# Fitting an antibody to a helix and a strand edge

A helix bearing tyrosines, a methionine and acidic side chains lies beside an exposed strand edge. To cover this site, a binder must pack against nonpolar surfaces while supplying partners for charges and backbone groups that would otherwise bond to water. The target was a mobile element protein from Marinobacterium, possibly a single domain of it, and the binder was an antibody Fv. All structures and binding effects here came from computation, not experiment.

Target sequence: MAKYYLDLEPKSDVGNQIHDSQCSQMPAKSALRYIGSYSNPEAARYDVKMYHDQVSYCPDCIKQ

Starting antibody: VH: QVQLVQSGAEVKKPGASVKVSCKASGYTFTDIVISWVRQAPGQGLEWMGWISLLSGYTNYAQKLQGRVTMTTDTSTSTAYMELRSLRSDDTAVYYCARIDLRKGRALYLWGRGTLVTVSS VL: DIQMTQSPSSVSASVGDRVTITCRASQGVRNRLAWYQQKPGKAPKLLIYAASSLQSGVPSRFSGSGSGTDFTLTISSLQPEDFATYYCQQGESYPTTFGGGTKVEIK

Predicted structure:
């Protein structure tokens, strides 16, 4: 169970990125939306991609 | 019209498990995300988690992590919620409800509820 | 987690009365706020979503207002079928959470 944030500013080719709350590469607070606690990052991505065309994981805090 | 049909009431002893089913009847081409919400007698509503019928992804309430498992059978459009190591304070009506993500995750369609009684 | 504080816990009212129920979130939830009606022995029924949008089939005497942290459900003229318990729910972040409920009773 971890807490996640969504970066509301999409990046070219990867879209909006999900960050773990402990991310060392966290964007500015004004660009973030707290999305809640999830059992895994895949559930977080699945949940938010209904609102956003493309959602990916921050490569630094959510390793694939 | 889509309906959520839940399995019948259960009486269990402490330490047992219960598995409640929720069948989405009716025709749909879209994913169905089912939340499970419980209500102890005379109490309010407590969210337990959700499961996507299409993907099988789950999200559990932290309080129930380790005791709850949600699964699907996509061939029958059925979601299942299993709660293990039951205690008397797990006595509640268990609802399945469909999330509408476009409506701020409102629960727009509810099953009738399944009473689970845990008595020593 | 976002805590939802609902008030009053109960209200005694007569048919025709204007009834107002409030819900306060511990953190901003934008407009991701829903209201439900629940009668004894029945599942909750969605009344209002997105703070102020009326769900299909719900009478226009029900209205919702607010944004951010403070929200209100109003029944403009209470009818006999409106005696029930009402819950708010935030859908901004998981875990999604509910208010403690407001029981509306006949005076």
């Amino acid at each position: 169970m971890a807490k996640y944030y969504l970066d509301l500013e999409p990046k070219s080719d990867v879209g909006n990125q999900i960050h773990d709350s402990q991310c060392s590469q966290m964007p500015a607070k004004s660009a973030l939306r707290y999305i809640g606690s999830y059992s895994n990052p895949e559930a977080a991505r699945y949940d938010v991609k209904m609102y956003h065309d493309q959602v990916s994981y921050c490569p630094d805090c959510i390793k694939q | 019209q889509v309906q959520l049909v839940q399995s019948g009431a259960e009486v269990k002893k402490p330490g047992a498990s219960v598995k409640v089913s929720c069948k989405a009847s009716g025709y749909t081409f879209t994913d169905i995300v089912i939340s499970w919400v419980r209500q102890a007698p005379g109490q309010g509503l407590e969210w337990m988690g959700w499961i996507s019928l299409l993907s099988g992804y789950t999200n559990y309430a932290q309080k129930l992590q380790g005791r709850v498992t949600m699964t699907t059978d996509t061939s029958t459009s059925t979601a299942y919620m299993e709660l293990r190591s039951l205690r008397s304070d797990d006595t509640a009506v268990y609802y399945c409800a469909r999330i509408d993500l476009r409506k701020g995750r409102a629960l727009y369609l509810w099953g009738r509820g399944t009473l689970v009684t845990v008595s020593s | 987690d976002i805590q939802m504080t609902q008030s009053p816990s109960s209200v005694s009212a007569s048919v025709g009365d204007r009834v107002t129920i409030t819900c306060r979130a511990s953190q901003g939830v934008r407009n991701r706020l829903a209201w439900y009606q629940q009668k004894p022995g029945k599942a909750p029924k969605l009344l209002i979503y997105a703070a102020s949008s009326l769900q299909s089939g719900v009478p226009s005497r029900f209205s919702g207002s607010g944004s951010g942290t403070d929200f209100t459900l109003t029944i403009s003229s209470l009818q006999p079928e409106d005696f029930a318990t009402y819950y708010c729910q935030q859908g901004e972040s998981y875990p999604t959470t509910f208010g403690g409920g407001t029981k509306v009773e006949i005076k």

Residues are numbered sequentially along each chain, not by an antibody convention. Initially, the heavy chain surrounded target Tyr46 and reached along the helix to Asp47, Met50 and Tyr51, while the light chain paired with the strand. Each mutant was built on and compared with the template, the best design up to that point.

## Mutant 1

Heavy-chain aspartate 31 was changed to glutamate, light-chain arginine 32 to tyrosine and light-chain glutamate 92 to methionine. Respectively, these had hydrogen-bonded to target Tyr46, rested against Tyr51 and grazed Arg33 and Ile35.

Predicted affinity fell, and the starting design remained the template. No reliable binding geometry emerged, so the cause could not be traced.

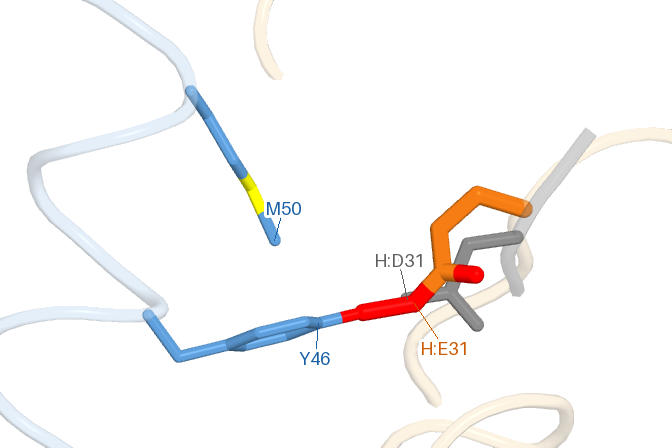
Heavy-chain aspartate 31 (gray) to glutamate (orange), with target Tyr46 and Met50 in blue. Dashes in these pictures mark polar contacts in a single prediction; some don't hold up in repeat predictions, and the text doesn't count them.

## Mutant 2

Heavy-chain asparagine 59 and light-chain serine 93 were both changed to phenylalanine. The asparagine had touched target Tyr38 and hydrogen-bonded to the backbone of Ser37 and Ser39; the serine had lain against target Ile35.

The pair lowered predicted affinity and was dropped. The complex could not be modelled confidently, but phenylalanine cannot reproduce an amide's hydrogen bonds, which may have contributed.

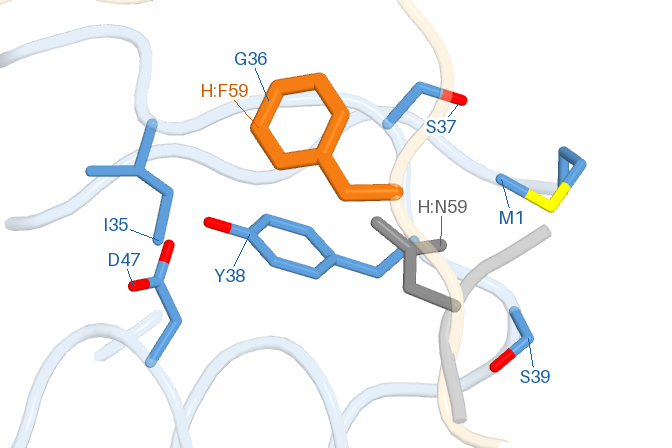
Heavy-chain asparagine 59 to phenylalanine, with target Met1, Ile35 through Ser39, and Asp47.

## Mutant 3

The substitutions were heavy-chain tyrosine 57 to isoleucine and light-chain serine 93 to valine. The tyrosine had contacted target Glu42 and Tyr46, and the serine target Ile35.

Predicted affinity rose sharply, making this the template. Heavy-chain Ile57 kept the tyrosine's partners and added target Ala43, while light-chain Val93 met target Tyr34. Heavy-chain Val33 and Asn59 gained packing against target Tyr46 and Ala43, respectively, and the heavy-chain Thr58 backbone bonded to target Asn40. Compact branched side chains probably allowed a closer fit, though neither substitution was tested alone.

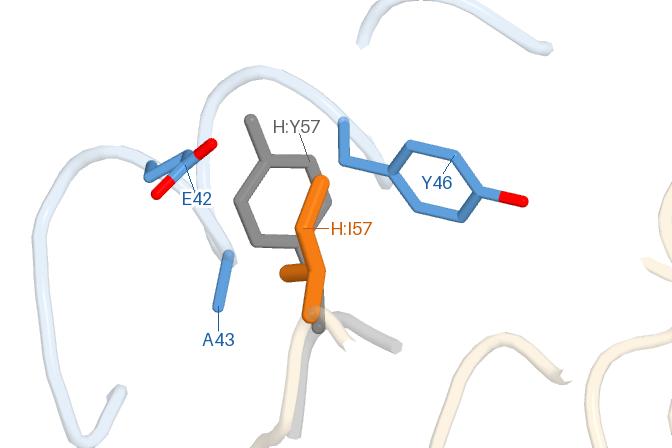
Heavy-chain tyrosine 57 to isoleucine, with target Glu42, Ala43 and Tyr46.

## Mutant 4

Heavy-chain threonine 58 went to serine, heavy-chain asparagine 59 to aspartate and light-chain valine 93 to proline. The threonine's backbone had bonded to target Asn40; the asparagine had bonded to target Ser39 and touched Tyr38 and Ala43; the valine had met target Tyr34.

Predicted affinity fell, so the template stood. Despite some new packing on the helix, the backbone bonds from heavy-chain positions 58 and 60 to target Asn40 and Ser39 disappeared, suggesting a looser hold on that loop.

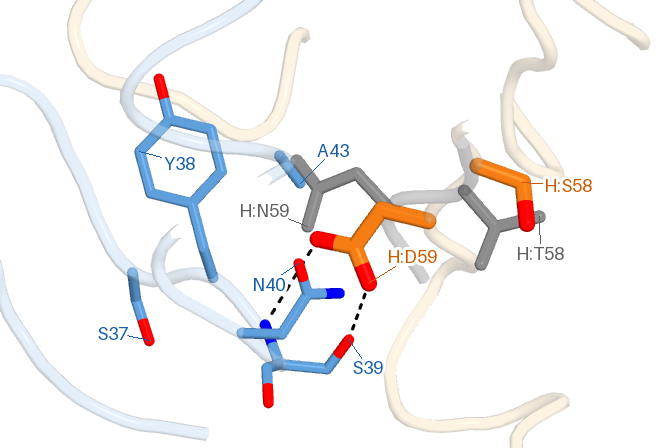
Heavy-chain asparagine 59 to aspartate and threonine 58 to serine, with target Ser37 through Asn40 and Ala43.

## Mutant 5

In the heavy chain, serine 52 was changed to phenylalanine, asparagine 59 to leucine and arginine 105 to histidine. Respectively, they had touched target Tyr46, hydrogen-bonded to Ser39 and formed a salt bridge with Asp47.

A steep fall in predicted affinity ruled this mutant out. No dependable pose was found; crowding and the loss of polar partners were both plausible causes.

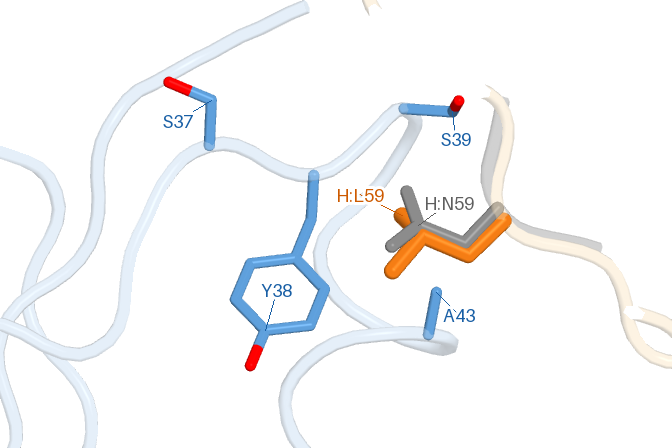
Heavy-chain asparagine 59 to leucine, overlaid on the template's pose, with target Ser37, Tyr38, Ser39 and Ala43.

## Mutant 6

Heavy-chain isoleucine 57 went to phenylalanine, heavy-chain leucine 101 to valine and light-chain tyrosine 94 to phenylalanine. The isoleucine had covered target Glu42, Ala43 and Tyr46, and the leucine had engaged Met50 and Tyr51. The tyrosine had paired backbone to backbone with target Ile35 and Ser37 while touching Tyr38 and Asp47.

Predicted affinity fell heavily, and nothing was carried forward. Heavy-chain Val101 preserved its contacts, but heavy-chain Phe57 lost target Ala43 and light-chain Phe94 lost the bond to target Ile35. The neighbouring contacts gained in mutant 3 also vanished, suggesting that a ring at heavy-chain position 57 hindered close seating.

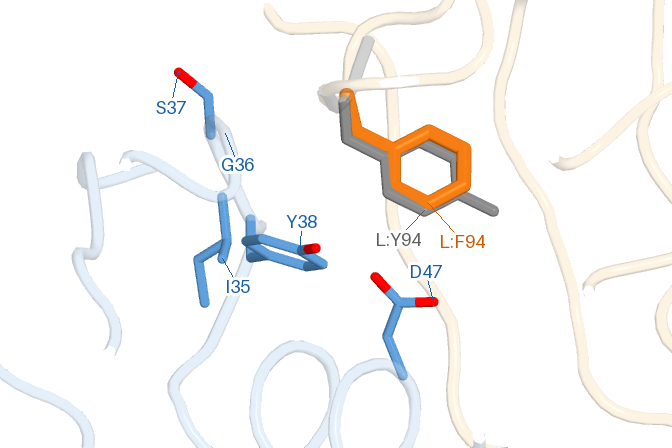
Light-chain tyrosine 94 to phenylalanine, with target Ile35 through Tyr38 and Asp47.

## Mutant 7

This mutant combined heavy-chain aspartate 31 to valine with light-chain arginine 32 to glutamate and tyrosine 94 to leucine. The aspartate had bonded to target Tyr46, the arginine had only brushed Tyr51, and the tyrosine had held the strand edge.

The template stayed, as predicted affinity fell a long way. Losing a hydrogen-bond acceptor and an aromatic ring may have mattered, but the pose was too uncertain to tell.

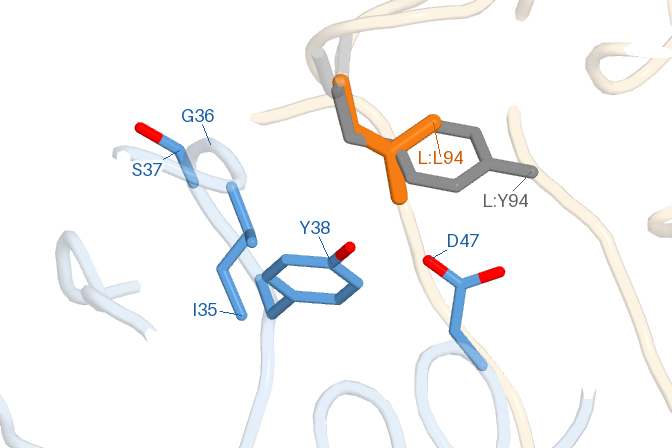
Light-chain tyrosine 94 to leucine, overlaid on the template's pose, with target Ile35 through Tyr38 and Asp47.

## Mutant 8

The sole substitution was light-chain tyrosine 94 to aspartate, replacing the ring that lay against target Tyr38 and Asp47.

Predicted affinity fell sharply, and tyrosine was retained. The aspartate kept the backbone bond to target Ser37, lost that to Ile35 and placed a negative charge near Asp47. Repulsion probably compounded the loss of the ring.

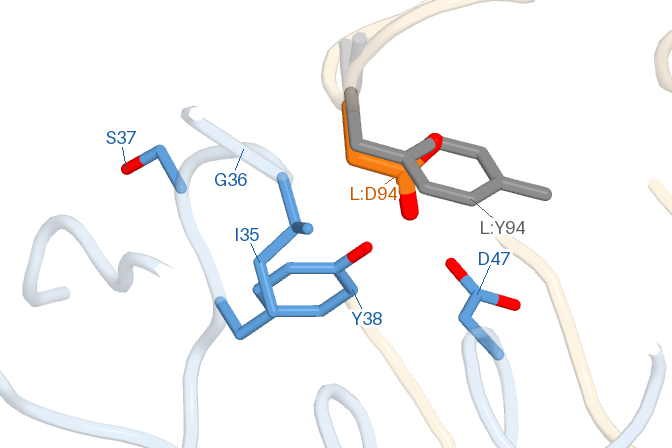
Light-chain tyrosine 94 to aspartate, with target Ile35 through Tyr38 and Asp47.

## Mutant 9

Heavy-chain isoleucine 57, which sat against target Glu42, Ala43 and Tyr46, was changed to lysine.

The result was a large fall in predicted affinity, leaving the template unchanged. No trustworthy pose emerged. Although target Glu42 offered an opposite charge, this spot apparently favored compact nonpolar packing over a long, charged side chain.

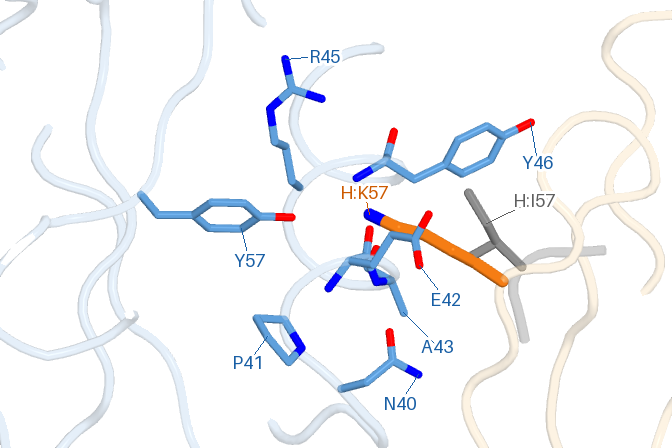
Heavy-chain isoleucine 57 to lysine, overlaid on the template's pose, with target residues including Glu42, Ala43 and Tyr46.

## Mutant 10

Heavy-chain alanine 106, which had no persistent target contact, was changed to threonine.

Predicted affinity rose, and the mutant became the template. The threonine made no lasting contact either, but its loop, CDR-H3, gained some: heavy-chain Leu101 reached target Tyr46, heavy-chain Arg102 met target Met50, and the heavy-chain Gly104 backbone bonded to target Tyr51. The substitution probably acted by shaping the loop.

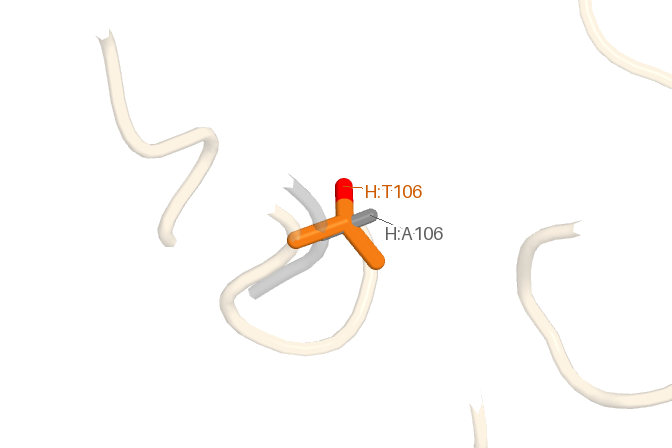
Heavy-chain alanine 106 to threonine, with no target residue near enough to draw.

## Mutant 11

Heavy-chain aspartate 31 went to glycine, heavy-chain threonine 58 to serine and light-chain glutamate 92 to arginine. The aspartate had bonded to target Tyr46, the threonine's backbone to Ser39 and Asn40, and the glutamate had skimmed Arg33 and Ile35.

With predicted affinity falling steeply, the set was discarded. The geometry remained unresolved, although removing the bond to target Tyr46 or adding positive charge near target Arg33 could have contributed.

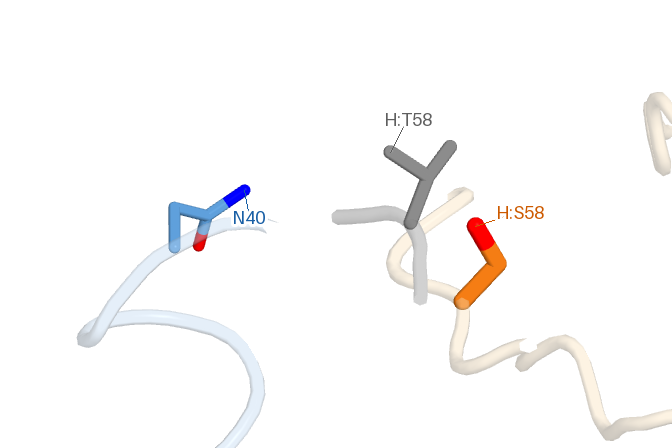
Heavy-chain threonine 58 to serine, with target Asn40.

## Mutant 12

Heavy-chain arginine 102 was changed to leucine and light-chain tyrosine 94 to phenylalanine. The arginine had leaned on target Met50; in this template, the tyrosine had added a hydrogen bond to target Asp47 to its earlier contacts.

Predicted affinity fell, and neither substitution was kept. The leucine touched target Met50 and Tyr51, and the phenylalanine preserved the strand pairing. However, the bond to target Asp47 went with the hydroxyl, and heavy-chain Asn59 lost a bond to target Ser39. Extra packing apparently did not compensate.

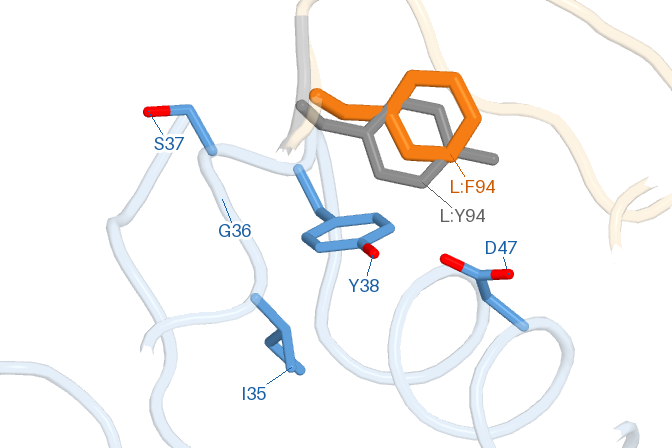
Light-chain tyrosine 94 to phenylalanine, with target Ile35 through Tyr38 and Asp47.

## Mutant 13

The substitutions were heavy-chain arginine 102 to glycine and light-chain valine 93 to phenylalanine, at positions touching target Met50 and Tyr34, respectively.

Predicted affinity fell far below that of the template, which was retained. The glycine gave up target Met50 and bonded through its backbone to Tyr51, while heavy-chain Gly104 lost its own bond there. The phenylalanine still met target Tyr34, but light-chain Arg30 and Arg32 lost their packing. Despite new contacts elsewhere, a more flexible loop or the bulky ring may have disturbed the fit.

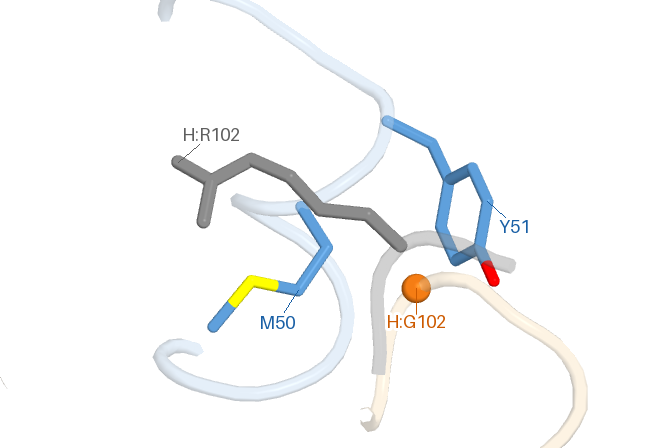
Heavy-chain arginine 102 to glycine, with target Met50 and Tyr51.

## Mutant 14

Heavy-chain arginine 105, the salt-bridge partner of target Asp47, was changed to lysine.

Predicted affinity fell, so arginine stayed. Lysine maintained the salt bridge, but light-chain Tyr94 lost its hydrogen bond to the same aspartate. Arginine's broad guanidinium group probably organized this polar cluster in a way that charge alone could not.

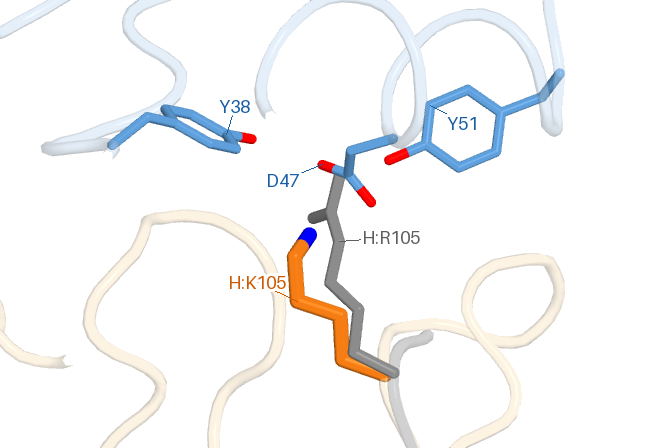
Heavy-chain arginine 105 to lysine, with target Tyr38, Asp47 and Tyr51.

## Mutant 15

In the heavy chain, threonine 58 went to isoleucine, aspartate 100 to alanine and glycine 104 to serine. The threonine's backbone had bonded to target Ser39 and Asn40, and the glycine's to Tyr51; the aspartate had lacked a stable target contact.

A rise in predicted affinity made this the template. The backbone bonds persisted and no contacts were added, so the contacts did not explain the gain, and no single substitution could be credited.

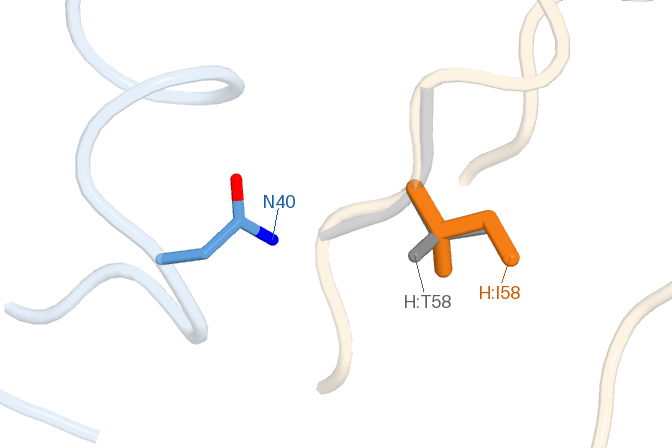
Heavy-chain threonine 58 to isoleucine, with target Asn40.

## Mutant 16

Heavy-chain leucine 107 was changed to alanine and light-chain valine 93 to tyrosine. The leucine had made no consistent target contact, while the valine had rested on target Tyr34.

Predicted affinity fell greatly, and the template held. The tyrosine spread across target Tyr34, Ile35 and Gly36, but light-chain Tyr94 lost its backbone bond to target Ile35, and heavy-chain Ser104 its bond to target Tyr51. The ring may have displaced the strand pairing, or the alanine may have left CDR-H3 less supported.

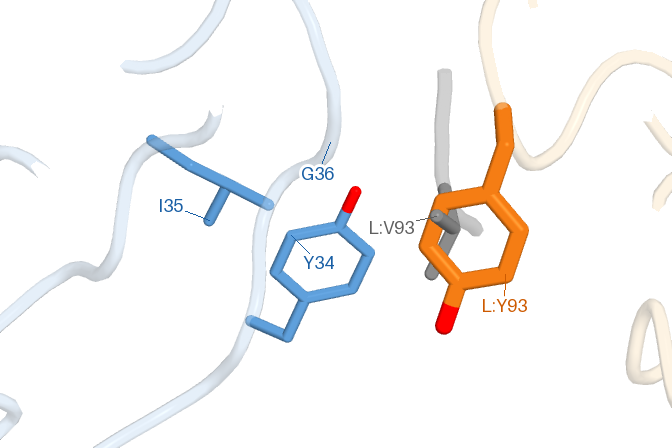
Light-chain valine 93 to tyrosine, with target Tyr34, Ile35 and Gly36.

## The resulting design

Mutant 15 was the best overall, with predicted affinity far above the start and a confidently modelled interface. Its new residues were heavy-chain Ile57, Ile58, Ala100, Ser104 and Thr106, and light-chain Val93.

Final antibody: VH: QVQLVQSGAEVKKPGASVKVSCKASGYTFTDIVISWVRQAPGQGLEWMGWISLLSGIINYAQKLQGRVTMTTDTSTSTAYMELRSLRSDDTAVYYCARIALRKSRTLYLWGRGTLVTVSS VL: DIQMTQSPSSVSASVGDRVTITCRASQGVRNRLAWYQQKPGKAPKLLIYAASSLQSGVPSRFSGSGSGTDFTLTISSLQPEDFATYYCQQGEVYPTTFGGGTKVEIK

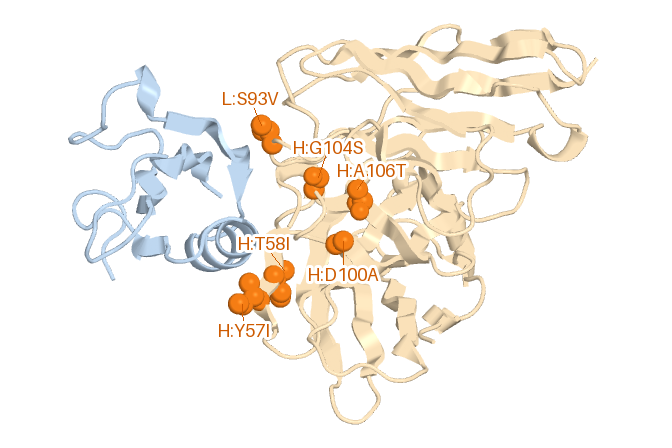
The final complex, with the target pale blue, the antibody pale orange and side chains that differ from the start as orange spheres.

## What this target wants from a binder

On the helix, the predictions favored close packing around target Ala43 and Tyr46, supplied by heavy-chain Val33, Trp50, Leu101 and a compact, branched Ile57, with a hydrogen bond from heavy-chain Asp31. Heavy-chain Leu101 and Arg102 covered target Met50, and the CDR-H3 backbone bonded to target Tyr51, apparently helped indirectly by heavy-chain Thr106.

Among the polar groups, target Asp47 was best served by heavy-chain Arg105 together with light-chain Tyr94, whose backbone also paired with the strand. Beside it, the small nonpolar light-chain Val93 suited target Tyr34. The favored designs held target Ser39 and Asn40 through heavy-chain Asn59 and its flanking backbone.

Single substitutions argued against lysine at heavy-chain positions 57 and 105 and aspartate at light-chain position 94. Less directly, because they came in combinations, the predictions disfavored rings at heavy-chain 57 or light-chain 93, replacing heavy-chain Asp31 or Asn59, and removing the light-chain Tyr94 hydroxyl. They favored extra packing where the hydrogen bonds to the target's strand and loop largely survived.